# Shaping a minibinder against a polyphenol oxidase C-terminal domain

The target is a polyphenol oxidase C-terminal domain-containing protein from asterids.

Target sequence: MKRLNSQQFPIKLDKAVRVTVPRPKKSRSRSEKAKEEEILLIHGIEVNREAFVKFDVIINDKDETVIRPIHSEFAGSFVHMPRMHKEGAANIKTCLRLGITHLLEDLGAEEDDGIMVTFVPKQGHGDVTIGGAKIEFDS

Starting binder sequence: DYILQFQNGKLKPKYLEPENDEEYDEFEEAIKNFIDFLEERGSDDEEFIELLKKVIEELRRRRRR

This is the structural model for those sequences.
């Protein structure tokens, strides 16, 4: 398990990586949550176009716990599948946007100044780079 | 390239909108190839394999009207 802060991006995801991501706002009211969704934005994702890639995004997990999609800590997954007959740049660049308002309620983390995000490669170790992670609010 | 994003145990809806028969064929074949890849390697991510199979079933259902 590799522990990093946000200043150590970009990260080549060859093993599980954990970062702390600050929250711009905490202790959000019911009205605020109704108007805006809290989004974990994972940006600058670069993928080897020839590789099958999967990684999972986990929030506030404990060390040595394997988090599965049914667990409250499971925020989502990113998947890439190669497409035949495509030519172009060796890598593609994209992002992953995960709504986490309900997840943070379920985890009891609504008053926290930040979250711990763990990226877990499941397929294509070393064939994906993550450029950064941040929280933003989306109406 | 096929980029898929899953949340809450489901594929995000924008990835379930092929526009013609060729796109349906290509997408389904890509998913089948990934399933075969995972199974041949003995992947223990069984929940993901089942999720991919359900995506294929949903694509087929949408294709039939």
């Amino acid at each position: 398990m590799k522990r990093l802060n946000s200043q150590q991006f970009p990260i080549k995801l060859d093993k599980a990586v954990r970062v702390t991501v600050p929250r711009p706002k905490k202790s959000r009211s019911r009205s605020e949550k109704a108007k805006e969704e809290e989004i974990l934005l994972i940006h600058g994702i670069e993928v080897n176009r020839e590789a099958f890639v999967k990684f999972d995004v986990i929030i506030n997990d404990k060390d040595e716990t394997v988090i599965r999609p049914i667990h409250s800590e499971f925020a989502g997954s990113f998947v890439h599948m190669p497409r035949m007959h495509k030519e172009g740049a060796a890598n593609i660049k994209t992002c992953l946007r995960l709504g986490i308002t309900h997840l943070l309620e379920d985890l009891g983390a609504e008053e926290d100044d930040g979250i711990m995000v763990t990226f877990v490669p499941k397929q294509g170790h070393g064939d994906v780079t993550i450029g950064g992670a941040k929280i933003e609010f989306d109406s | 390239d096929y980029i898929l994003q899953f949340q809450n145990g489901k594929l995000k809806p924008k990835y379930l909108e092929p526009e013609n028969d060729e796109e349906y064929d290509e997408f389904e074949e890509a998913i089948k190839n990934f399933i075969d890849f995972l199974e041949e390697r003995g992947s223990d991510d069984e929940e993901f394999i089942e999720l991919l199979k359900k995506v294929i079933e949903e694509l087929r259902r949408r294709r039939r009207r």

All structures and changes in binding described here are computational predictions, and none has been checked by measurement.

## The binder's first strand and neighbouring helices

Round 1 makes Y2W/A30F/R41Q in the starting design, our first reference. Binder Tyr2 forms a backbone hydrogen bond with target Met81 and rests against it and Arg83. Binder Ala30 grazes target Met81 and Pro82, as binder Arg41 does target Gln123. After these replacements, the binder is predicted to show a large loss in affinity. No reliable bound arrangement emerges, so there are no new contacts to inspect. Two enlarged side chains near target Met81 may crowd the site, but neither is tested alone.

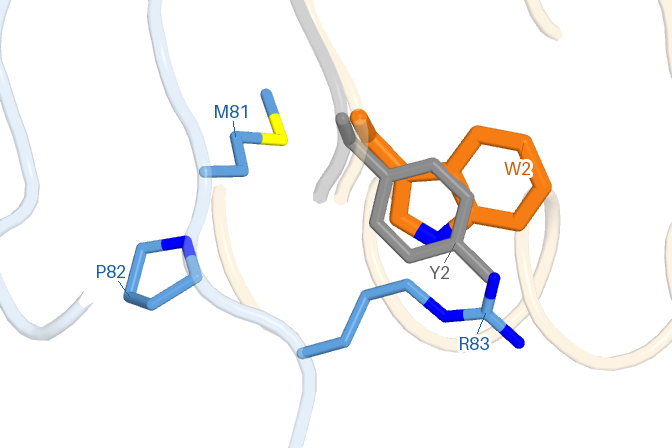
Y2W beside target Met81, Pro82 and Arg83, with the old side chain in gray, the new one in orange and target residues in blue. The close-ups each come from a single predicted structure, whose polar contacts are dashed; only those that persist from model to model count as bonds in the text.

Round 2 tries L4F/Q5L/F6V. Binder Leu4 and Phe6 pair through their backbones with target Val79 and Ser77, respectively; both touch Val79, and Leu4 also reaches target Met81. Binder Gln5 hydrogen-bonds to the target backbone at Cys95 and leans on Leu96. The prediction: essentially no change in binding, so the reference stays. The pairing survives and binder Leu5 meets target Gly76, Leu96 and Leu98, but the Cys95 bond goes, along with some packing by binder Gln7 and Phe34. Gains and losses may cancel.

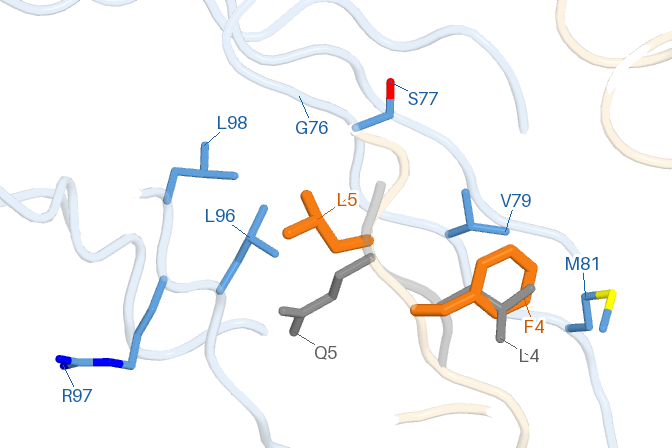
L4F and Q5L among target Gly76, Ser77, Val79, Met81, Leu96 and Leu98.

Round 3, Y2F/N33D, removes the hydroxyl from the binder ring beside target Met81 and Arg83, and puts a charge at binder position 33, where asparagine only skims target Phe52. In the model, the pair seems not to matter for binding, and it is not kept. Both positions retain their contacts, suggesting that the hydroxyl is dispensable.

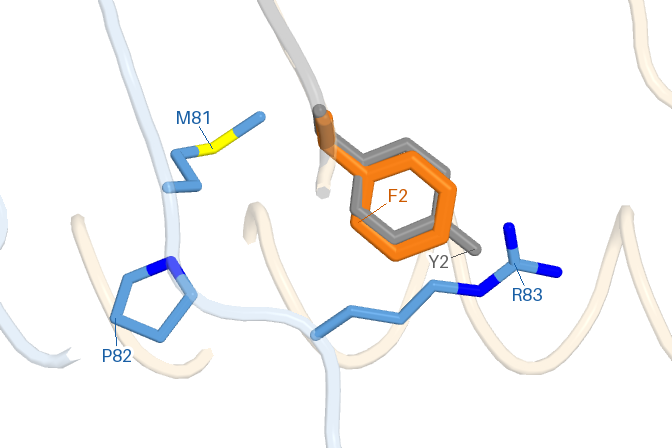
Y2F beside target Met81, Pro82 and Arg83.

Round 4 brings D1F/E47Y. Binder Asp1 forms a salt bridge with target Arg49, hydrogen-bonds to His80 and touches Ile92, while binder Glu47 pairs with target Arg68. Assuming the binder acquires both rings, the complex is expected to be less stable. Binder Phe1 lies against target Arg49 and Ile92, and binder Tyr47 against target Pro69, but the salt bridges and hydrogen bond are gone. Aromatic packing is probably a poor exchange for charge pairing with these arginines.

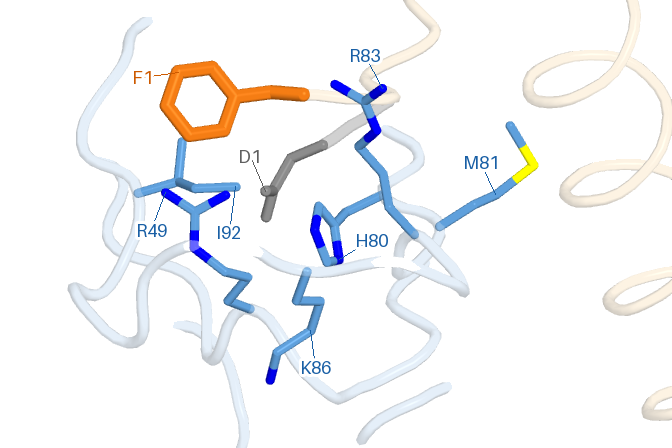
D1F with target Arg49, His80 and Ile92 among its neighbours.

Round 5 makes F27M/D36K/E58D in the binder's helices. Phe27 touches target Met81, whereas binder Asp36 and Glu58 have no lasting contact with the target. With these replacements, the binder shows a predicted gain in affinity and becomes the reference. None of the new side chains settles on the target. However, binder Asn8 now lies against target Phe74 and hydrogen-bonds to the backbone there and at Ala75, while binder Gln7 lets go of target Ala75 and binder Leu38 of target Gln123. The binder may seat itself differently, though no single replacement can take the credit.

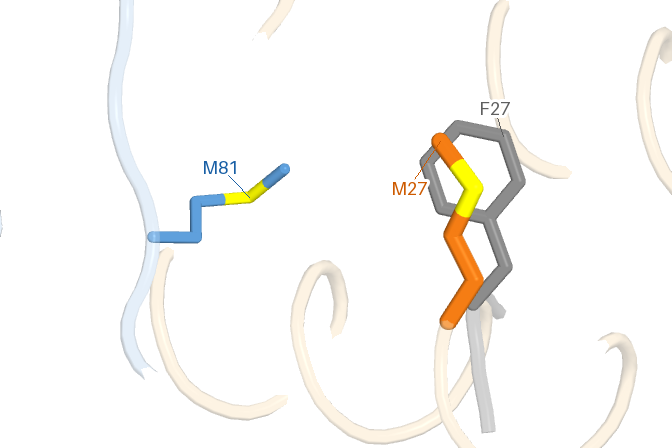
F27M near target Met81.

Round 6 tries D1Q/I3F. Binder Asp1 still engages target Arg49, His80 and Ile92, and binder Ile3 sits against target Phe78 and Thr94. The computed result: a worse binder. Its Gln1 keeps the hydrogen bond to target His80 without the salt bridge, and its Phe3 spreads over target Val47, Phe78, His80, Ile92 and Thr94. As in round 4, losing the charge at position 1 is a plausible cost, although the larger ring could also be responsible.

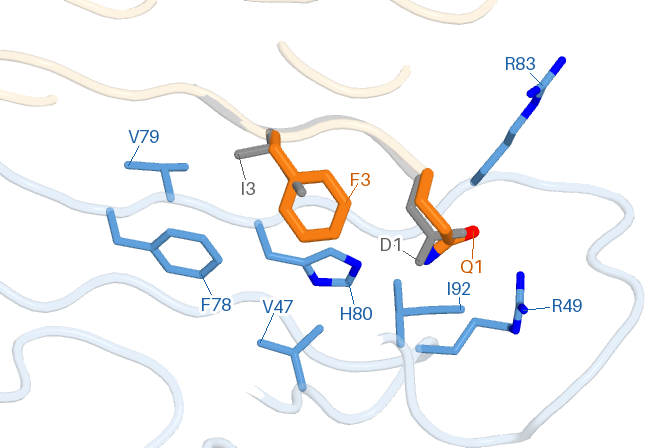
D1Q and I3F among target Val47, Arg49, Phe78, His80 and Ile92.

Round 7 combines Y2F/Q5S/F6Y. In the reference, binder Tyr2 meets target Met81 and Arg83, binder Gln5 meets target Cys95 and Leu96, and binder Phe6 rests on target Ser77. The combination seems to hurt predicted binding. Binder Phe2 keeps the old contacts, but Ser5 loses the bond to target Cys95 and hardly reaches the surface. Binder Tyr6 extends to target Pro69 and Phe74, while binder Asn8 releases target Phe74 and Ala75. Serine may be too short, and the tyrosine may compete with the Asn8 loop.

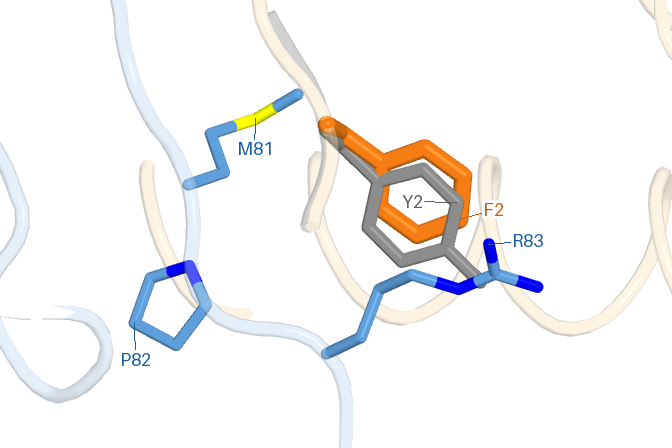
Y2F next to target Met81, Pro82 and Arg83.

## The helix face over target Phe52 and Gln123

Round 8 makes Q5K/F34H. Binder Gln5 contacts target Cys95 and Leu96, and binder Phe34 nestles among target Phe52, Val79, Met81 and Gln123. If the binder takes both replacements, the complex is expected to be far less stable. The model cannot place it with any certainty. A polar histidine probably suits that largely hydrophobic patch poorly, though the lysine may contribute.

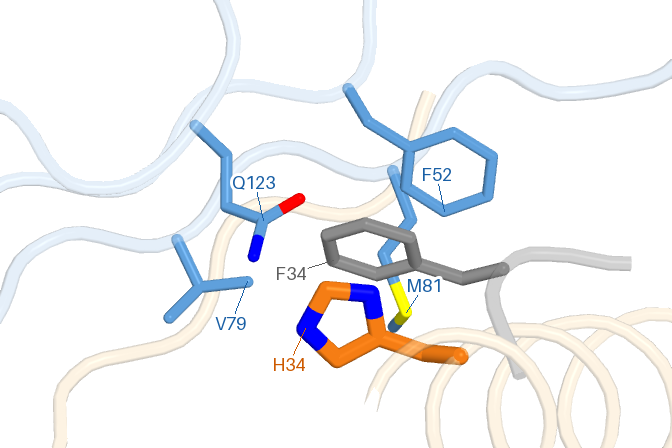
F34H among target Phe52, Val79, Met81 and Gln123.

Round 9 makes F34W alone, enlarging the binder ring in that same patch. After this replacement, the binder shows a large computed loss in affinity relative to the reference. Its Trp34 keeps the old partners and adds target Lys54, yet binder Asn8 loses its hold on target Phe74 and Ala75. I suspect the bulkier ring shifts the binder, spoiling the fit elsewhere even as it touches more locally.

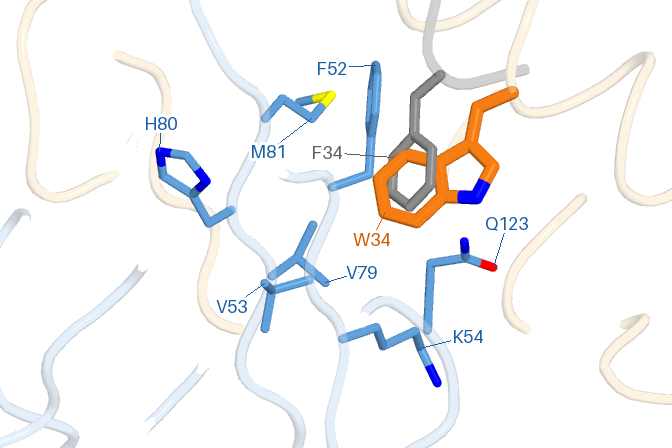
F34W among target Phe52, Lys54, Val79, Met81 and Gln123.

Round 10 makes F37L, a helical turn further along, where binder Phe37 lies against target Phe52 and Gln123. The prediction for F37L: a better binder, and the new reference. Leucine keeps target Phe52 and gives up Gln123, and binder Ile3 slips off target Thr94. The contacts do not explain the gain; perhaps a smaller hydrophobic side chain lets the helix settle more comfortably.

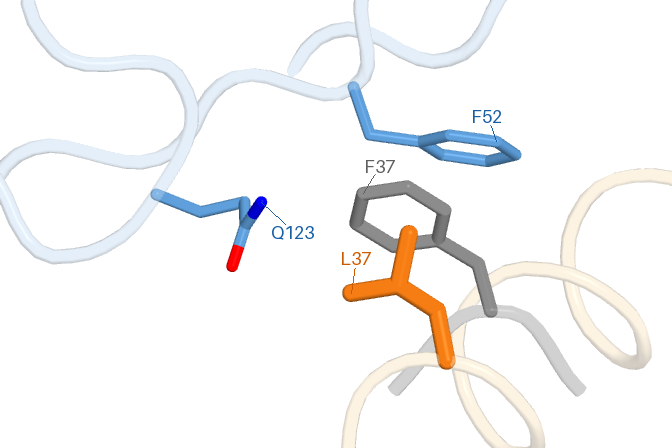
F37L beside target Phe52 and Gln123.

## The paired strand, its loop and the helix margins

Round 11 pairs Y2F/F6Y. Binder Tyr2 adjoins target Met81 and Arg83, and binder Phe6 now covers target Ser77 and Val79. The pair seems to hurt modelled binding badly. Position 2 keeps its contacts, while binder Tyr6 leaves target Val79 for Pro69 and Phe74. Binder Asn8 loses target Phe74, and binder Gln5 moves its hydrogen bond from target Cys95 to Arg97. Since Y2F is tolerated in round 3, the added hydroxyl at position 6 is the likelier cause.

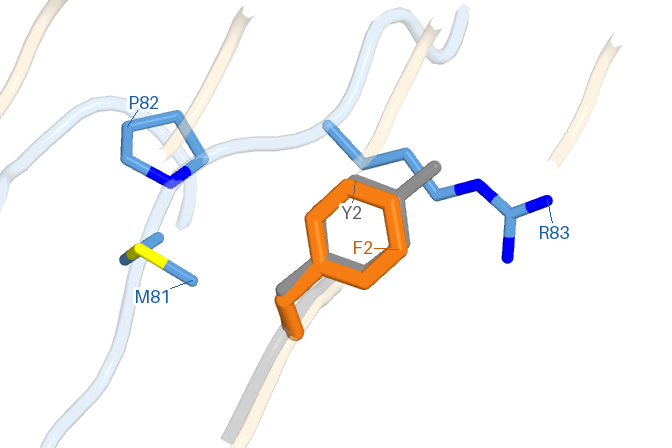
Y2F with target Met81, Pro82 and Arg83.

Round 12 tests R41Q alone, where binder Arg41 just brushes target Gln123. Assuming this replacement, the complex is predicted to be about as stable as before, and the reference keeps its arginine. Glutamine makes the same glancing contact. That points to Y2W or A30F for the loss in round 1, although the background differs.

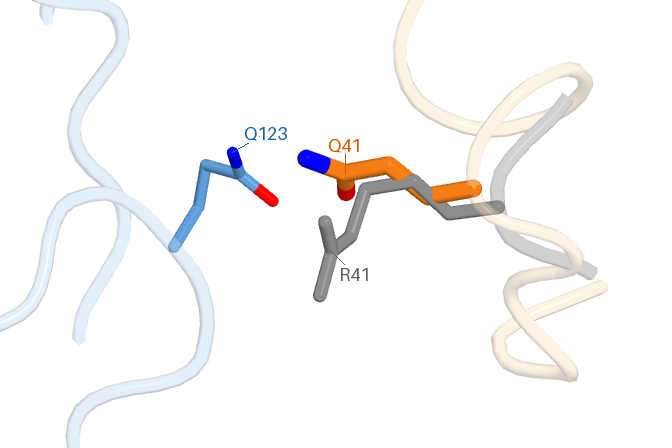
R41Q near target Gln123.

Round 13 makes G9P/I31V. Binder Gly9 sits in a loop with no persistent target partner, and binder Ile31 touches target Met81. After the pair, the binder is expected to lose affinity. Its Val31 still reaches target Met81 and its Pro9 stays clear, while binder Leu11 moves onto target Pro69 and Phe74 and binder Gln5 loses its bond to target Cys95. Proline may constrain the loop awkwardly, or valine may cover the methionine less fully.

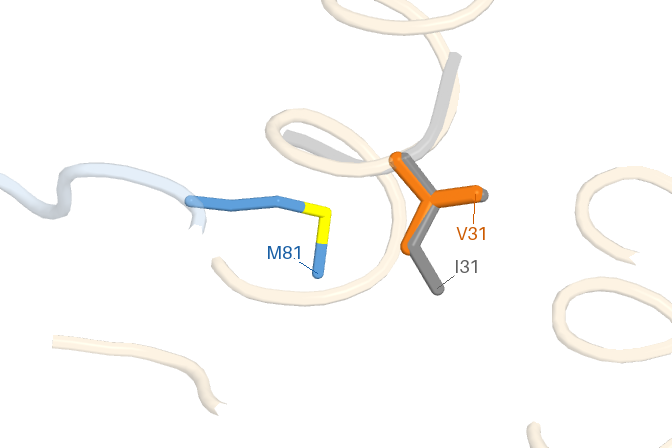
I31V beside target Met81.

Round 14 tries L4I/A30P. Binder Leu4 lies across target Val79 and Met81, while binder Ala30 sits at the fringe of target Phe52, Met81 and Pro82. The modelled verdict: a much worse binder. Its Ile4 keeps the backbone bond to target Val79, but neither it nor binder Phe6 now packs against that valine. Hydrogen bonds to target His80 and Cys95 also go. Proline, lacking an amide hydrogen, may distort the helix, and isoleucine's branching may fit the strand site poorly.

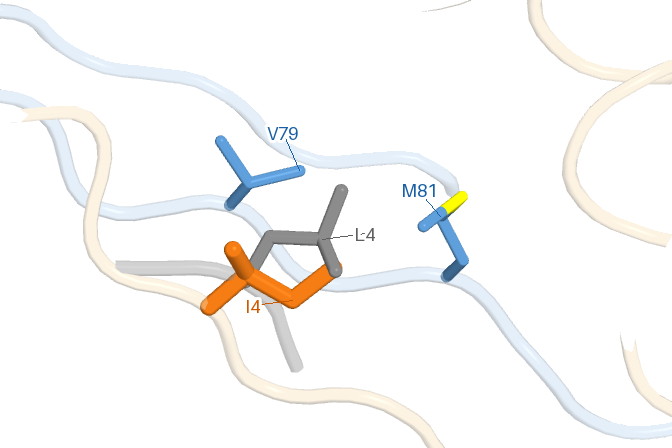
L4I beside target Val79 and Met81.

Round 15 brings F6Y/E26D/F48M. Binder Phe6 touches target Ser77 and Val79, binder Glu26 forms a salt bridge with target Arg83, and binder Phe48 covers target Lys54 and Val79. This set seems to weaken predicted binding severely. Binder Asp26 trades the salt bridge for contacts along target Arg83, Met84 and His85. Binder Tyr6 again reaches target Phe74 as binder Asn8 leaves it, and binder Met48 retains only target Lys54. Uncovering target Val79 from both positions probably contributes.

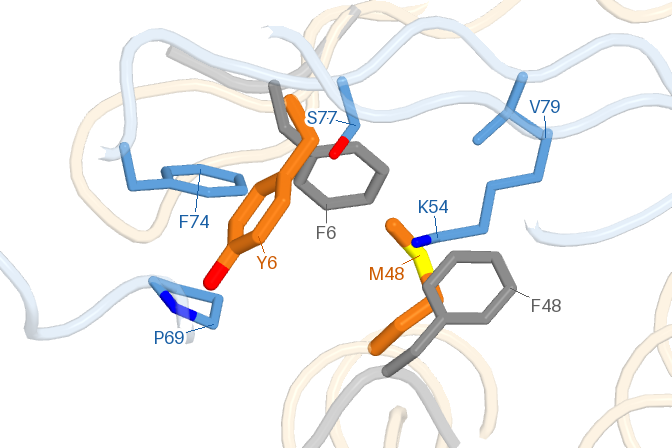
F6Y and F48M among target Lys54, Pro69, Phe74, Ser77 and Val79.

Round 16 makes Y2F/L11E. Binder Tyr2 rests against target Met81 and Arg83, while binder Leu11 has no sustained target contact. Should the binder acquire both, the complex is predicted to be more stable, and this becomes the reference. Its Phe2 reproduces the tyrosine's contacts and its Glu11 finds no regular partner, so the contacts leave the gain unexplained. Round 3 hints that L11E matters more, perhaps through charge or loop behaviour, but it is not isolated.

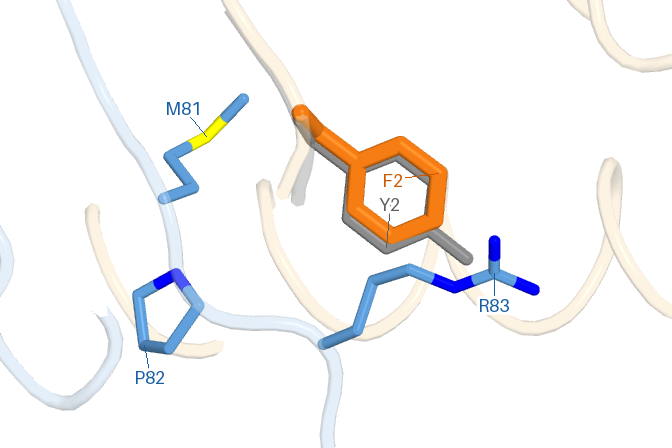
Y2F alongside target Met81, Pro82 and Arg83.

Round 17 tries F2L/F6Y/L37A. Binder Phe2 meets target Met81 and Arg83, binder Phe6 meets target Ser77 and Val79, and binder Leu37 now only grazes target Phe52 and Gln123. After these replacements, the binder shows a large predicted drop in affinity. Its Leu2 keeps the same partners, Ala37 falls out of reach, and Tyr6 again exchanges target Val79 for Pro69 and Phe74. Binder Glu23 also loses a salt bridge with target Arg83. F6Y is the recurring suspect, though it never appears alone.

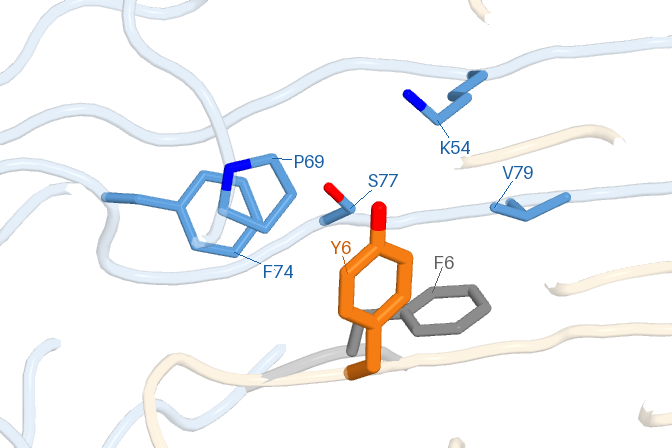
F6Y among target Lys54, Pro69, Phe74, Ser77 and Val79.

## The whole interface

The best design comes from round 16. It carries Y2F/L11E/F27M/D36K/F37L/E58D and is predicted to bind far better than the start, with a confidently modelled interface.

Final binder sequence: DFILQFQNGKEKPKYLEPENDEEYDEMEEAIKNFIKLLEERGSDDEEFIELLKKVIEDLRRRRRR

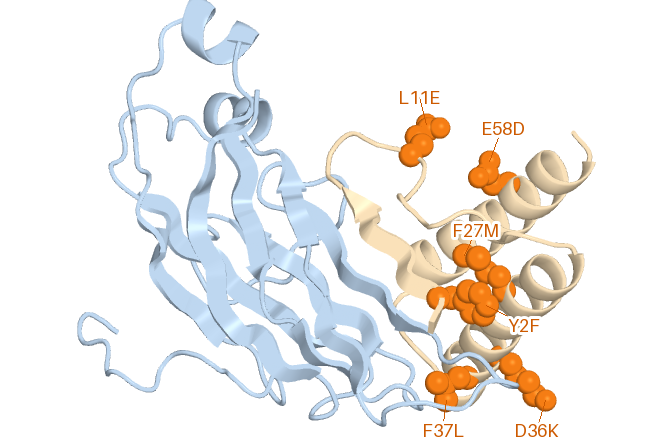
The whole final complex, with the target in pale blue, the binder in pale orange and side chains that differ from the start as orange spheres.

The predictions favor a binder strand whose positions 2, 4 and 6 pair with the target backbone at Met81, Val79 and Ser77. On the binder, position 2 accepts phenylalanine or tyrosine, and Leu4, Gln5 and Phe6 serve well, although phenylalanine, leucine and valine together do about equally. The following loop appears best left free for binder Asn8 to engage target Phe74 and Ala75.

From the binder's helices, they favor hydrophobic cover of target Phe52, Val79 and Met81, supplied by Ile31, Phe34 and Phe48, with leucine preferred to phenylalanine at position 37. Around this core, acidic binder residues face target arginines: Asp1 meets Arg49, Glu23 and Glu26 meet Arg83, and Glu47 meets Arg68.

The clearest thing to avoid is tryptophan at binder position 34. Combined replacements also argue, less directly, against tyrosine at 6, histidine at 34, proline at 9 or 30, added bulk at 2 and 30 together, and giving up the salt bridges. In these models, preserving the fit of strand, loop and helices together appears to matter more than reaching extra target residues.